The target is ClpS from a Myxococcales bacterium, an adapter protein that delivers substrates to the ATP-dependent Clp protease. The binder is a nanobody of 121 residues, numbered sequentially along the chain rather than by an antibody scheme.

Target sequence: MSTDDEHKRETDGDVLVRQKTQRPRKWRILMHNDDFTTMDFVINVLERFFRKSRAEATQLMLEVHQKGIAEVAQLTRDLAETKIAEVEAYCKLHRQPLQLSAEPL

Starting nanobody: EVQLVESGGGLVQPGGSLRLSCAASGSISSFYAMAWYRQAPGKGRELVAGIRRDGSTVYADSVKGRFTISRDNAKNTLYLQMNSLRPEDTAVYYCAFRLESSPFGSPFSYWGQGTLVTVSS

Computed backbone of the complex, before any changes:
Amino acid sequence: MSTDDEHKRETDGDVLVRQKTQRPRKWRILMHNDDFTTMDFVINVLERFFRKSRAEATQLMLEVHQKGIAEVAQLTRDLAETKIAEVEAYCKLHRQPLQLSAEPL
Amino acid sequence: EVQLVESGGGLVQPGGSLRLSCAASGSISSFYAMAWYRQAPGKGRELVAGIRRDGSTVYADSVKGRFTISRDNAKNTLYLQMNSLRPEDTAVYYCAFRLESSPFGSPFSYWGQGTLVTVSS
């Protein structure tokens, strides 16, 4: 006695697909305000590493200043860690104290 | 206008200590931020340490745990205590004052003439 052939087929297919396609967790990258990194350097970081236009980078830099902290990107954990390491190396090369962090969504 | 004069630089052996002073010609209590910068020959100027009006501080990673910024508002003087000095700390050290808050580190308005610190064996 079969009462749910349509339900069984749809449910089985959906379950298998969902198990194999779980979304990776995203992490937000945060930029922290300071009073010593130059404005031009902050804008350049946002343009170079986070693909912001000059206008978007300027607005985001002002948001970081006004709020003390702001999100600049969302990436998977591995990509966020890599991006932060690249930006930190760039900051050290240019002797700027700019700080980034990441947190899970 | 405020004039800034650095002092306390000199020749020191690795591992030694120096204390830099930055005397201001007027009151320092009204400035939003004060900082020490350094410039090694052939290199750009870099932040060493900063102190805000509220007393909070920032340090370059290369000097954390070795250098301490401080100020004396009564003497209108900014200080940098430098311990465990290394040859890579060799540079001209400048103090800088910024009167008002602005987005991030807008250009400092007042700069000293610099004091040379040489760390060599």
């Amino acid at each position: 006695m079969s009462t749910d052939d349509e339900h069984k087929r749809e449910t089985d297919g959906d379950v298998l697909v969902r198990q194999k396609t779980q979304r990776p967790r995203k992490w937000r990258i945060l930029m922290h305000n300071d009073d010593f990194t130059t404005m031009d350097f902050v804008i350049n970081v946002l343009e170079r590493f986070f693909r912001k236009s000059r206008a978007e980078a300027t607005q985001l830099m002002l948001e970081v200043h006004q709020k003390g902290i702001a999100e600049v990107a969302q990436l998977t954990r591995d990509l966020a860690e890599t991006k932060i390491a690249e930006v930190e190396a760039y900051c050290k090369l240019h002797r700027q104290p700019l700080q980034l962090s990441a947190e899970p969504l | 206008e405020v004039q800034l004069v650095e002092s306390g630089g000199g020749l020191v052996q690795p591992g030694g200590s120096l204390r830099l002073s930055c005397a201001a010609s007027g009151s320092i209590s009204s400035f939003y931020a004060m900082a020490w910068y350094r410039q090694a020959p052939g290199k750009g100027r870099e932040l060493v340490a900063g102190i805000r009006r509220d007393g909070s501080t920032v340090y370059a990673d290369s000097v954390k745990g070795r250098f301490t910024i401080s100020r004396d508002n009564a003497k209108n003087t900014l200080y940098l205590q430098m311990n465990s000095l290394r040859p890579e700390d060799t540079a001209v050290y400048y103090c800088a004052f910024r009167l008002e808050s602005s987005p991030f580190g807008s250009p400092f308005s007042y700069w000293g003439q610099g004091t040379l610190v040489t760390v060599s064996s």

The site on the target combines a loop from Asn33 to Thr38, the strand leading into it, and helices bearing Met39, Val42, Met61, Leu62, Val64 and His65. Another loop, including Arg95 and Pro97, completes it. All the structures and binding effects here come from computation, and none from measurement.

The starting nanobody has no reliable pose on the target. Each step changes the current lead, the best design so far, and is judged against it.

We begin with Ala33Val in the nanobody's CDR1, where the alanine has no contacts we can trust. The mutation is predicted to boost binding, and Val33 is carried forward. A pose now emerges, with the valine against the target's Asp35 and Phe36. A little more nonpolar bulk probably gives that aromatic ring something to rest on.

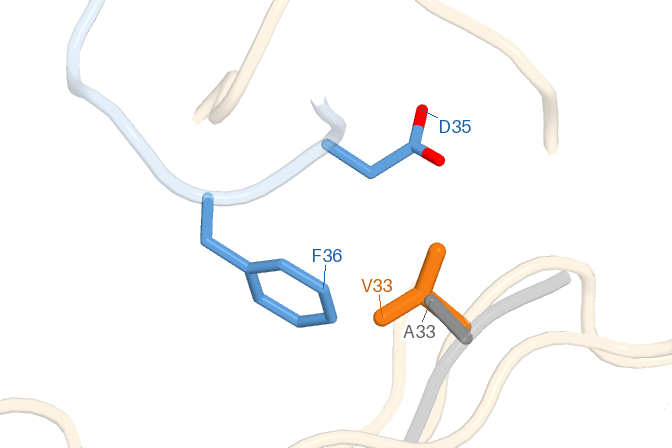
Ala33Val beside Asp35 and Phe36, with the old side chain in gray, the new one in orange and the target's residues in blue. Only one of the repeated predictions is pictured each time, with dashes for its possible hydrogen bonds; a bond that most other predictions lack is treated as absent in the text.

Val33Asn then puts an amide in place of that contact with the target's Asp35 and Phe36. It is predicted to diminish binding, so valine stays. The pose becomes uncertain again. Asparagine is close to valine in size, which suggests that polarity is the trouble beside the ring.

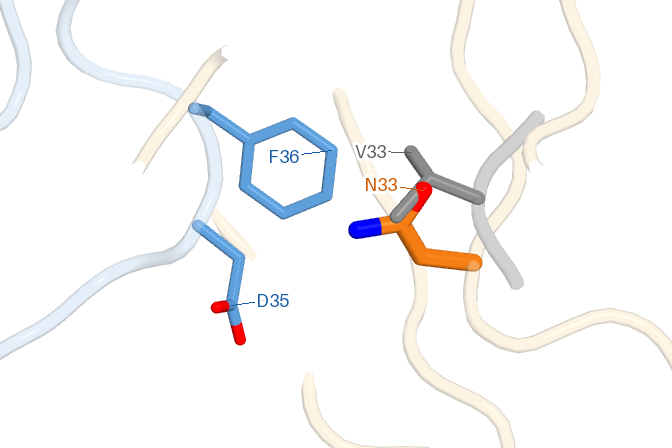
Val33Asn with the target's Asp35 and Phe36.

Over in CDR3, Gly105Arg changes a residue whose backbone hydrogen-bonds to the backbone of the target's Thr37. Predicted binding falls, and no dependable pose remains. Where two main chains come this close, there may be no room for a side chain.

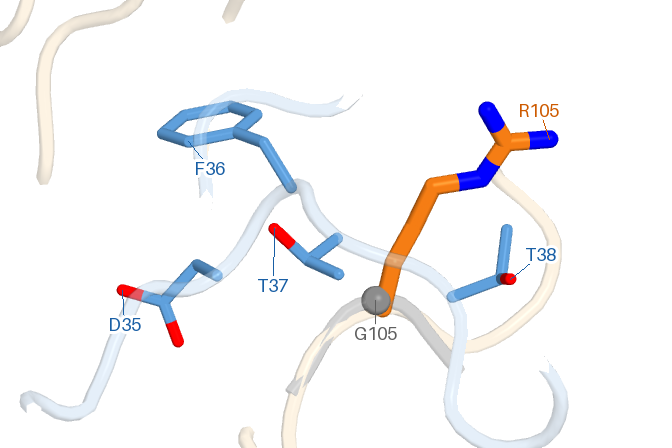
Gly105Arg near the target's loop from Asp35 to Thr38.

The next step is a pair in CDR2, Arg52Asn + Val58Arg. Arg52 forms a salt bridge with the target's Asp35, and Val58 lies against its Phe36. Together they leave predicted binding about the same, and neither is kept. Asn52 hydrogen-bonds to Asp35, while Arg58 touches Phe36 and Gln99 and hydrogen-bonds to the backbone of Pro97. The nanobody's Tyr32 loses its hydrogen bond to Asp35. Gains and losses may cancel, but we cannot separate the two mutations.

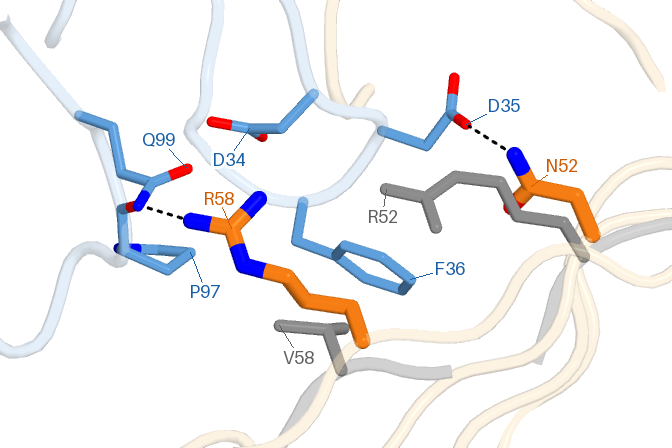
Arg52Asn + Val58Arg with the target's Asp34, Asp35, Phe36, Pro97 and Gln99.

Now take Phe104Leu in CDR3. The phenylalanine sits in a pocket lined by the target's Asn33, Asp34, Thr37, Val42, Met61, Val64 and Leu98. This mutation is predicted to diminish binding sharply, and the model can no longer place the nanobody with confidence. Leucine is hydrophobic too, but it probably fills too little of the pocket.

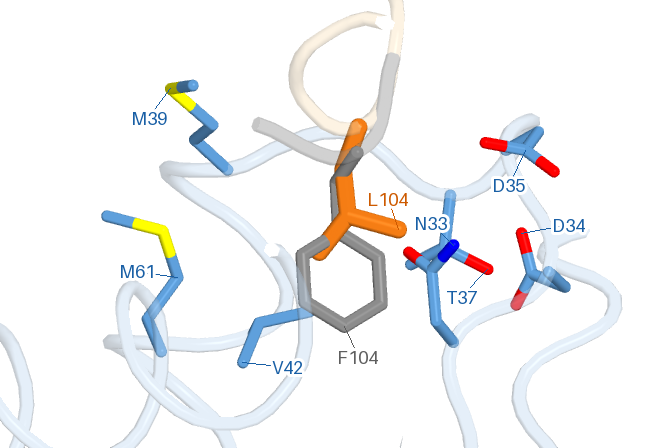
Phe104Leu among target residues including Asn33, Asp34, Val42 and Met61.

Ala35Gln + Gly105Arg changes a CDR1 alanine that only grazes the target's Phe36, along with the glycine bonded to its Thr37. The result is a large drop in predicted binding, with no settled pose. Arg105 is already unfavorable alone. The glutamine may add crowding, though it is not tested by itself.

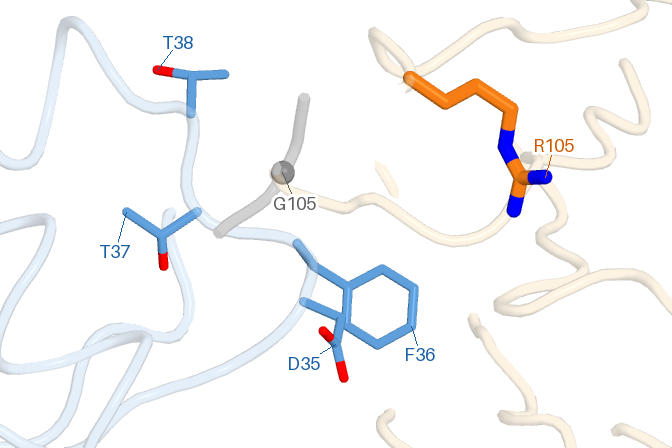
Gly105Arg from this variant, laid onto the earlier design's pose, near the target's Asp35 to Thr38.

With Phe104Ile we return to the ring that lies among the target's Val42, Met61, Val64 and their neighbors. Isoleucine is predicted to diminish binding, and again the pose is lost. Like leucine, it is smaller than phenylalanine and lacks a flat face, so it likely fits the pocket poorly.

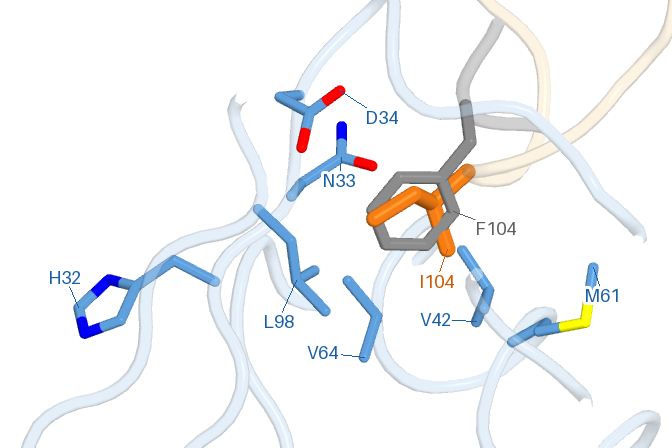
Phe104Ile with target residues including Val42, Met61, Val64 and Leu98.

Phe104Trp offers a different side chain to the same pocket. This one is predicted to boost binding, and Trp104 joins Val33 in the current lead. The indole keeps the phenylalanine's contacts, reaches the target's Met31 and Met39, and hydrogen-bonds to the backbone of Met61. Elsewhere, the nanobody's Arg52 now packs against Asp35, while its Arg98 gives up a salt bridge to that residue. A fuller pocket and a partner for the ring's NH plausibly outweigh that loss.

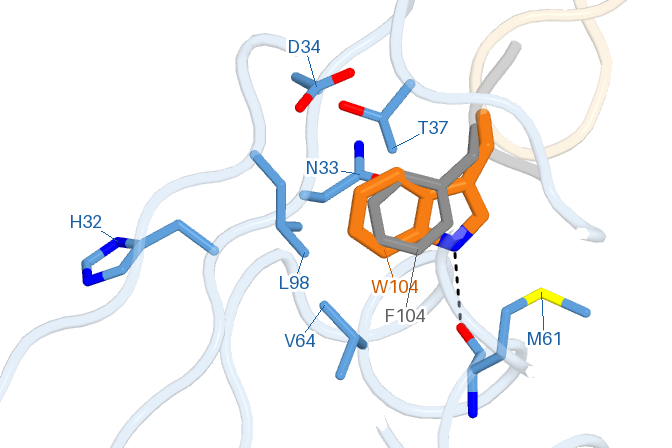
Phe104Trp with target residues including His32, Thr37, Met61, Val64 and Leu98.

Back in CDR1, Val33Tyr replaces the valine resting on the target's Asp35 and Phe36. Predicted binding drops steeply, and no convincing pose is found. Taking alanine, asparagine and tyrosine together, the position seems to need a nonpolar group of modest size, and tyrosine is probably too bulky.

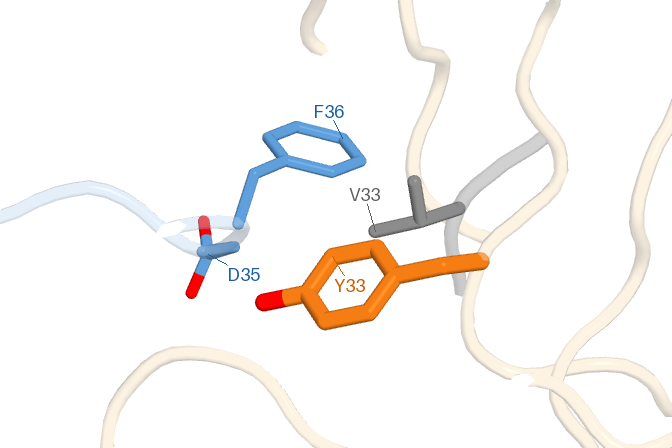
Val33Tyr beside the target's Asp35 and Phe36.

Arg52Gln alters the arginine that both touches the target's Asp35 and forms a salt bridge with it. It is predicted to diminish binding greatly, and the pose does not hold. Losing the charge pair is a likely cause. Yet the neutral Asn52 was tolerated earlier, so the charge is not always essential. That variant had its own hydrogen bond to Asp35, as well as Arg58 and a different residue at 104.

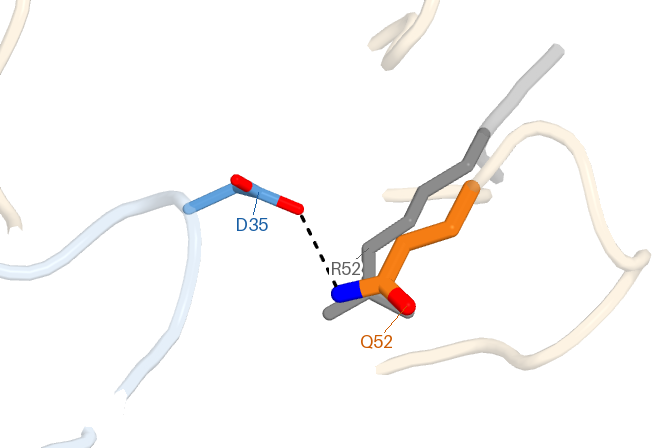
Arg52Gln with the target's Asp35.

Tyr32Glu concerns another partner of the target's Asp35, a CDR1 tyrosine that lies against it and hydrogen-bonds to it. The prediction is weaker binding. Glu32 makes no lasting contact with the target, and its negative charge would be an awkward neighbor for an aspartate.

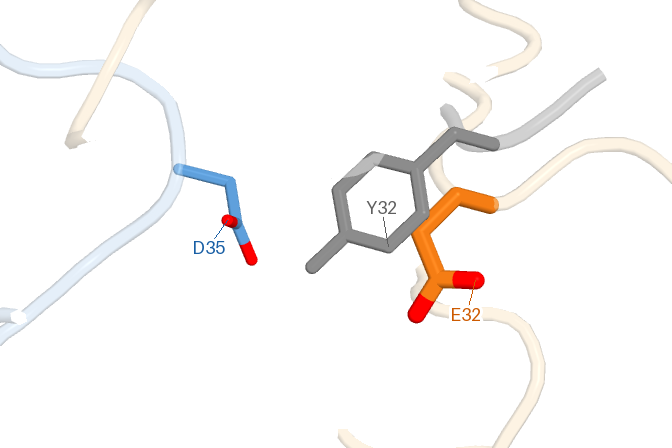
Tyr32Glu with the target's Asp35.

Tyr32Met swaps the same ring and hydroxyl for an uncharged, flexible chain. This too is predicted to diminish binding. Met32 finds no steady partner, and the nanobody's Arg52 loses its packing against Asp35, although its Asp61 picks up the target's Lys92. Since a neutral replacement also costs something, the tyrosine's own contacts probably matter, beyond any charge repulsion.

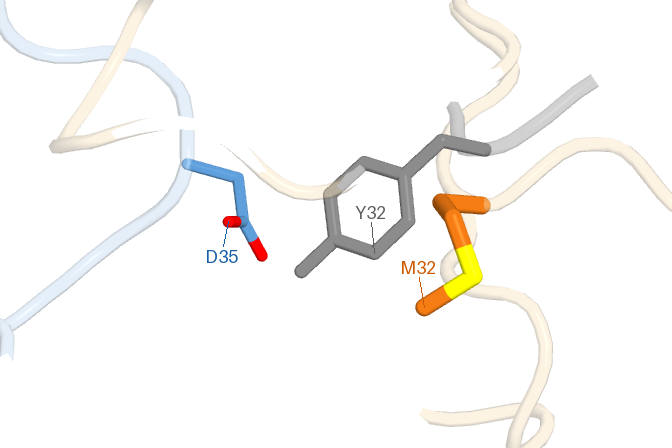
Tyr32Met with the target's Asp35.

In Gly105Thr, the glycine paired with the backbone of the target's Thr37 becomes a short, branched residue. Predicted binding is much weaker, and the pose is unresolved. Threonine is far smaller than arginine, so the position may need glycine itself, either for clearance or for the backbone angles it allows.

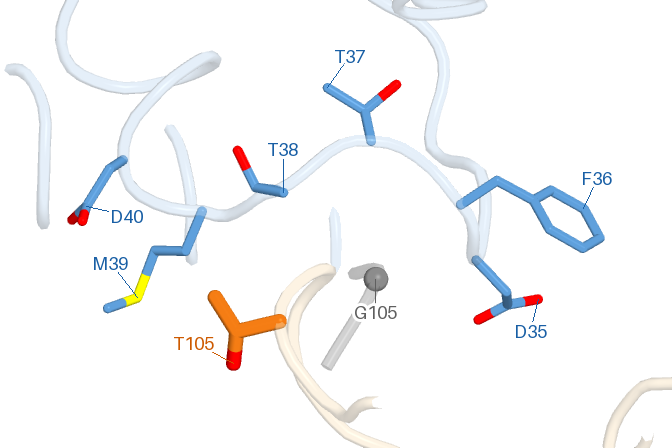
Gly105Thr near the target's stretch from Asp35 to Asp40.

Pro103Asn moves us to a CDR3 proline that contacts the target's Met39, Leu62 and His65. The mutation is predicted to diminish binding by a wide margin. Asn103 still touches Met39 and His65, and even hydrogen-bonds to the histidine, but it leaves Leu62. The nanobody's Trp104 gains His65 and loses Met31, and its Arg52 packing on Asp35 disappears. The new hydrogen bond apparently cannot pay for an amide on a largely hydrophobic patch.

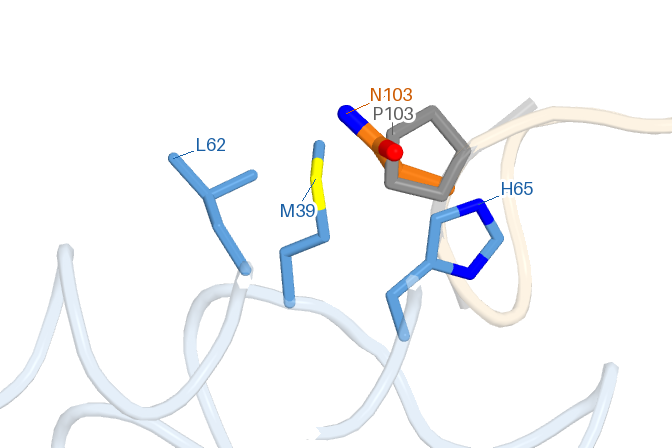
Pro103Asn with the target's Met39, Leu62 and His65.

Pro103Val changes that same proline on the target's helices. Here we see a large boost in predicted binding, and the current lead now carries Val33, Val103 and Trp104. The valine touches Met39 and His65 but not Leu62, so the contacts alone do not explain the gain. Perhaps it keeps the patch nonpolar while freeing the backbone from proline's ring, letting the loop settle better.

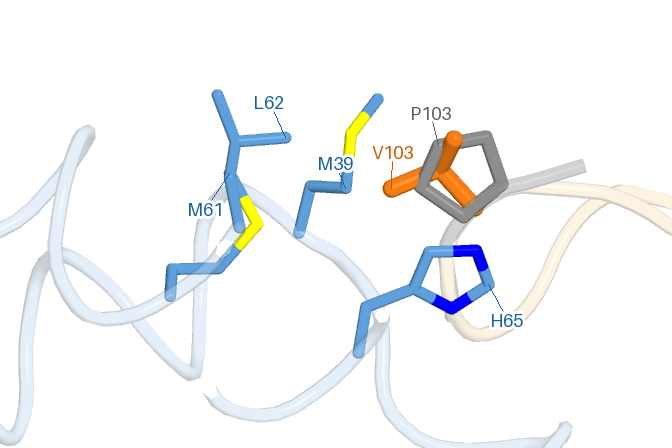
Pro103Val with the target's Met39, Met61, Leu62 and His65.

One residue along, Ser102Ala removes the hydroxyl from a serine that just brushes the target's Asp35 and His65. Predicted binding is essentially unchanged, and serine stays. Ala102 has only a faint contact with His65, so the hydroxyl seems to contribute little.

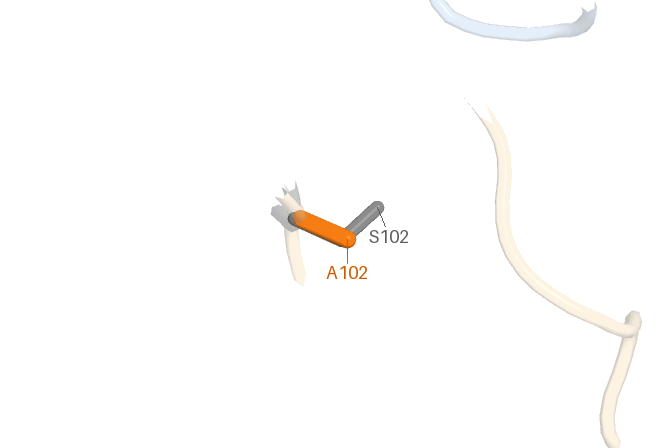
Ser102Ala, with no target residue near enough to be drawn.

Ser102Asn gives that lightly touching position an amide instead. It is predicted to diminish binding substantially. Like the alanine, Asn102 merely skims the target's His65, so contacts do not account for the difference. The larger side chain may disturb the shape of CDR3.

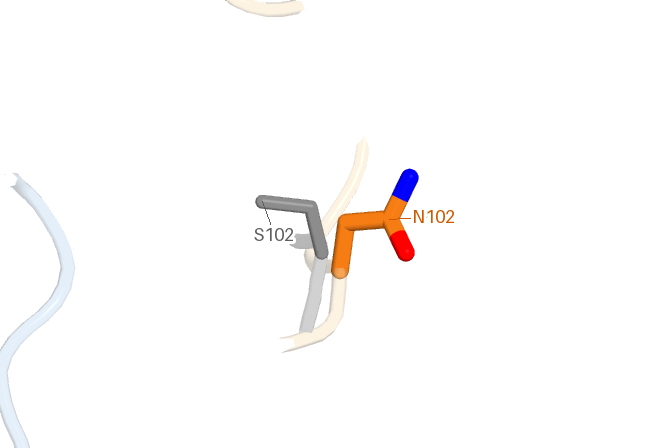
Ser102Asn, with no target residue close enough to appear.

Gly105Arg comes up again, now with Val103 and Trp104 beside the glycine and its bond to the target's Thr37. Predicted binding falls heavily, and there is no trustworthy pose. Better neighbors evidently do not relieve the apparent need for glycine.

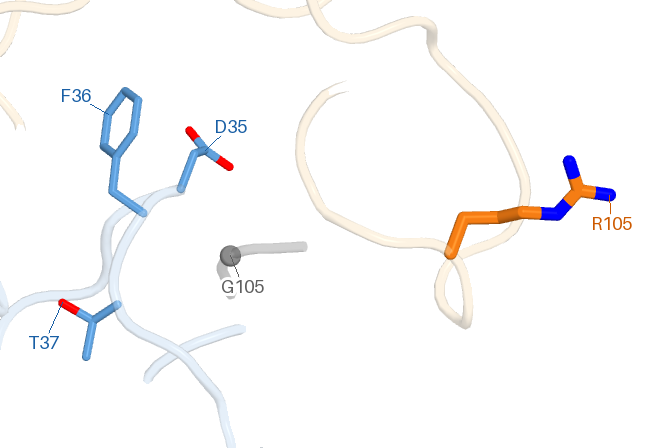
Gly105Arg, laid onto the earlier design's pose, with the target's Asp35, Phe36 and Thr37.

Val103Ile + Ser106Ala changes the valine on the target's Met39 and His65, plus a serine in slight contact with its Asp35. The pair is predicted to boost binding, and both are kept. Ile103 adds Leu62 to the valine's contacts, Ala106 still only grazes Asp35, and the nanobody's Trp104 gains His65. Fuller coverage of the helices is a plausible reason, but neither mutation is tested alone, so the credit belongs to the pair.

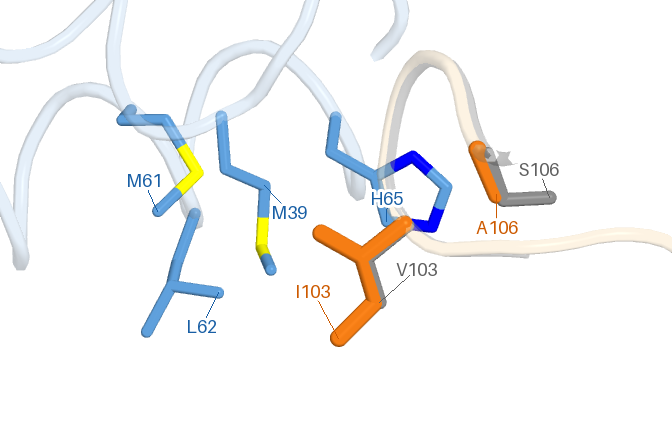
Val103Ile + Ser106Ala with the target's Met39, Met61, Leu62 and His65.

That makes the best design overall Ala33Val + Pro103Ile + Phe104Trp + Ser106Ala. It is predicted to bind far better than the starting nanobody, and its modelled interface is a confident one.

Final nanobody: EVQLVESGGGLVQPGGSLRLSCAASGSISSFYVMAWYRQAPGKGRELVAGIRRDGSTVYADSVKGRFTISRDNAKNTLYLQMNSLRPEDTAVYYCAFRLESSIWGAPFSYWGQGTLVTVSS

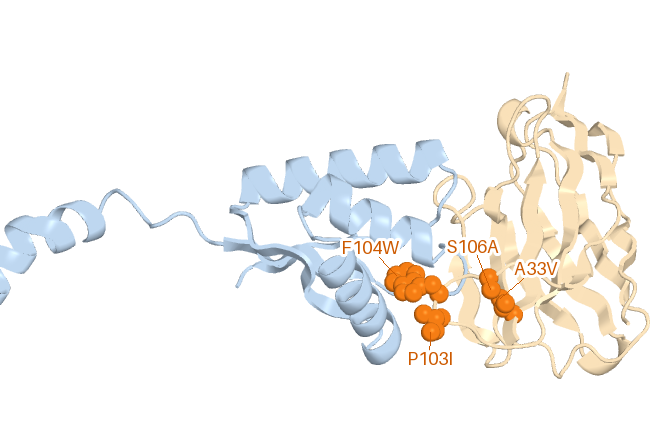
The whole final complex, with the target in pale blue, the nanobody in pale orange and the side chains that differ from the start as orange spheres.

So what does this target want? The predictions favor a large aromatic side chain at binder position 104, with tryptophan best among those tried, filling the pocket and hydrogen-bonding to the backbone of the target's Met61. Position 103 does best with a branched hydrophobic residue, valine or isoleucine, against the target's Met39 and His65. Glycine is favored at 105, where the main chain meets the target's Thr37, and a small residue at 102.

Around the target's Asp35, the predictions favor keeping the binder's Tyr32 for a hydrogen bond and Arg52 for a salt bridge, while its Arg98 bonds to the aspartate's backbone. The target's Phe36 is covered by a compact valine at binder position 33, together with Leu47, Val58 and Phe108. At the edge, the binder's Leu47 and Glu46 touch the target's Pro97 and Arg95 respectively, though these framework contacts are untested.

The predictions argue against smaller aliphatic residues at 104, replacing the glycine at 105, asparagine at 102 or 103, a polar or bulky residue at 33, and stripping Asp35 of its partners without compensation.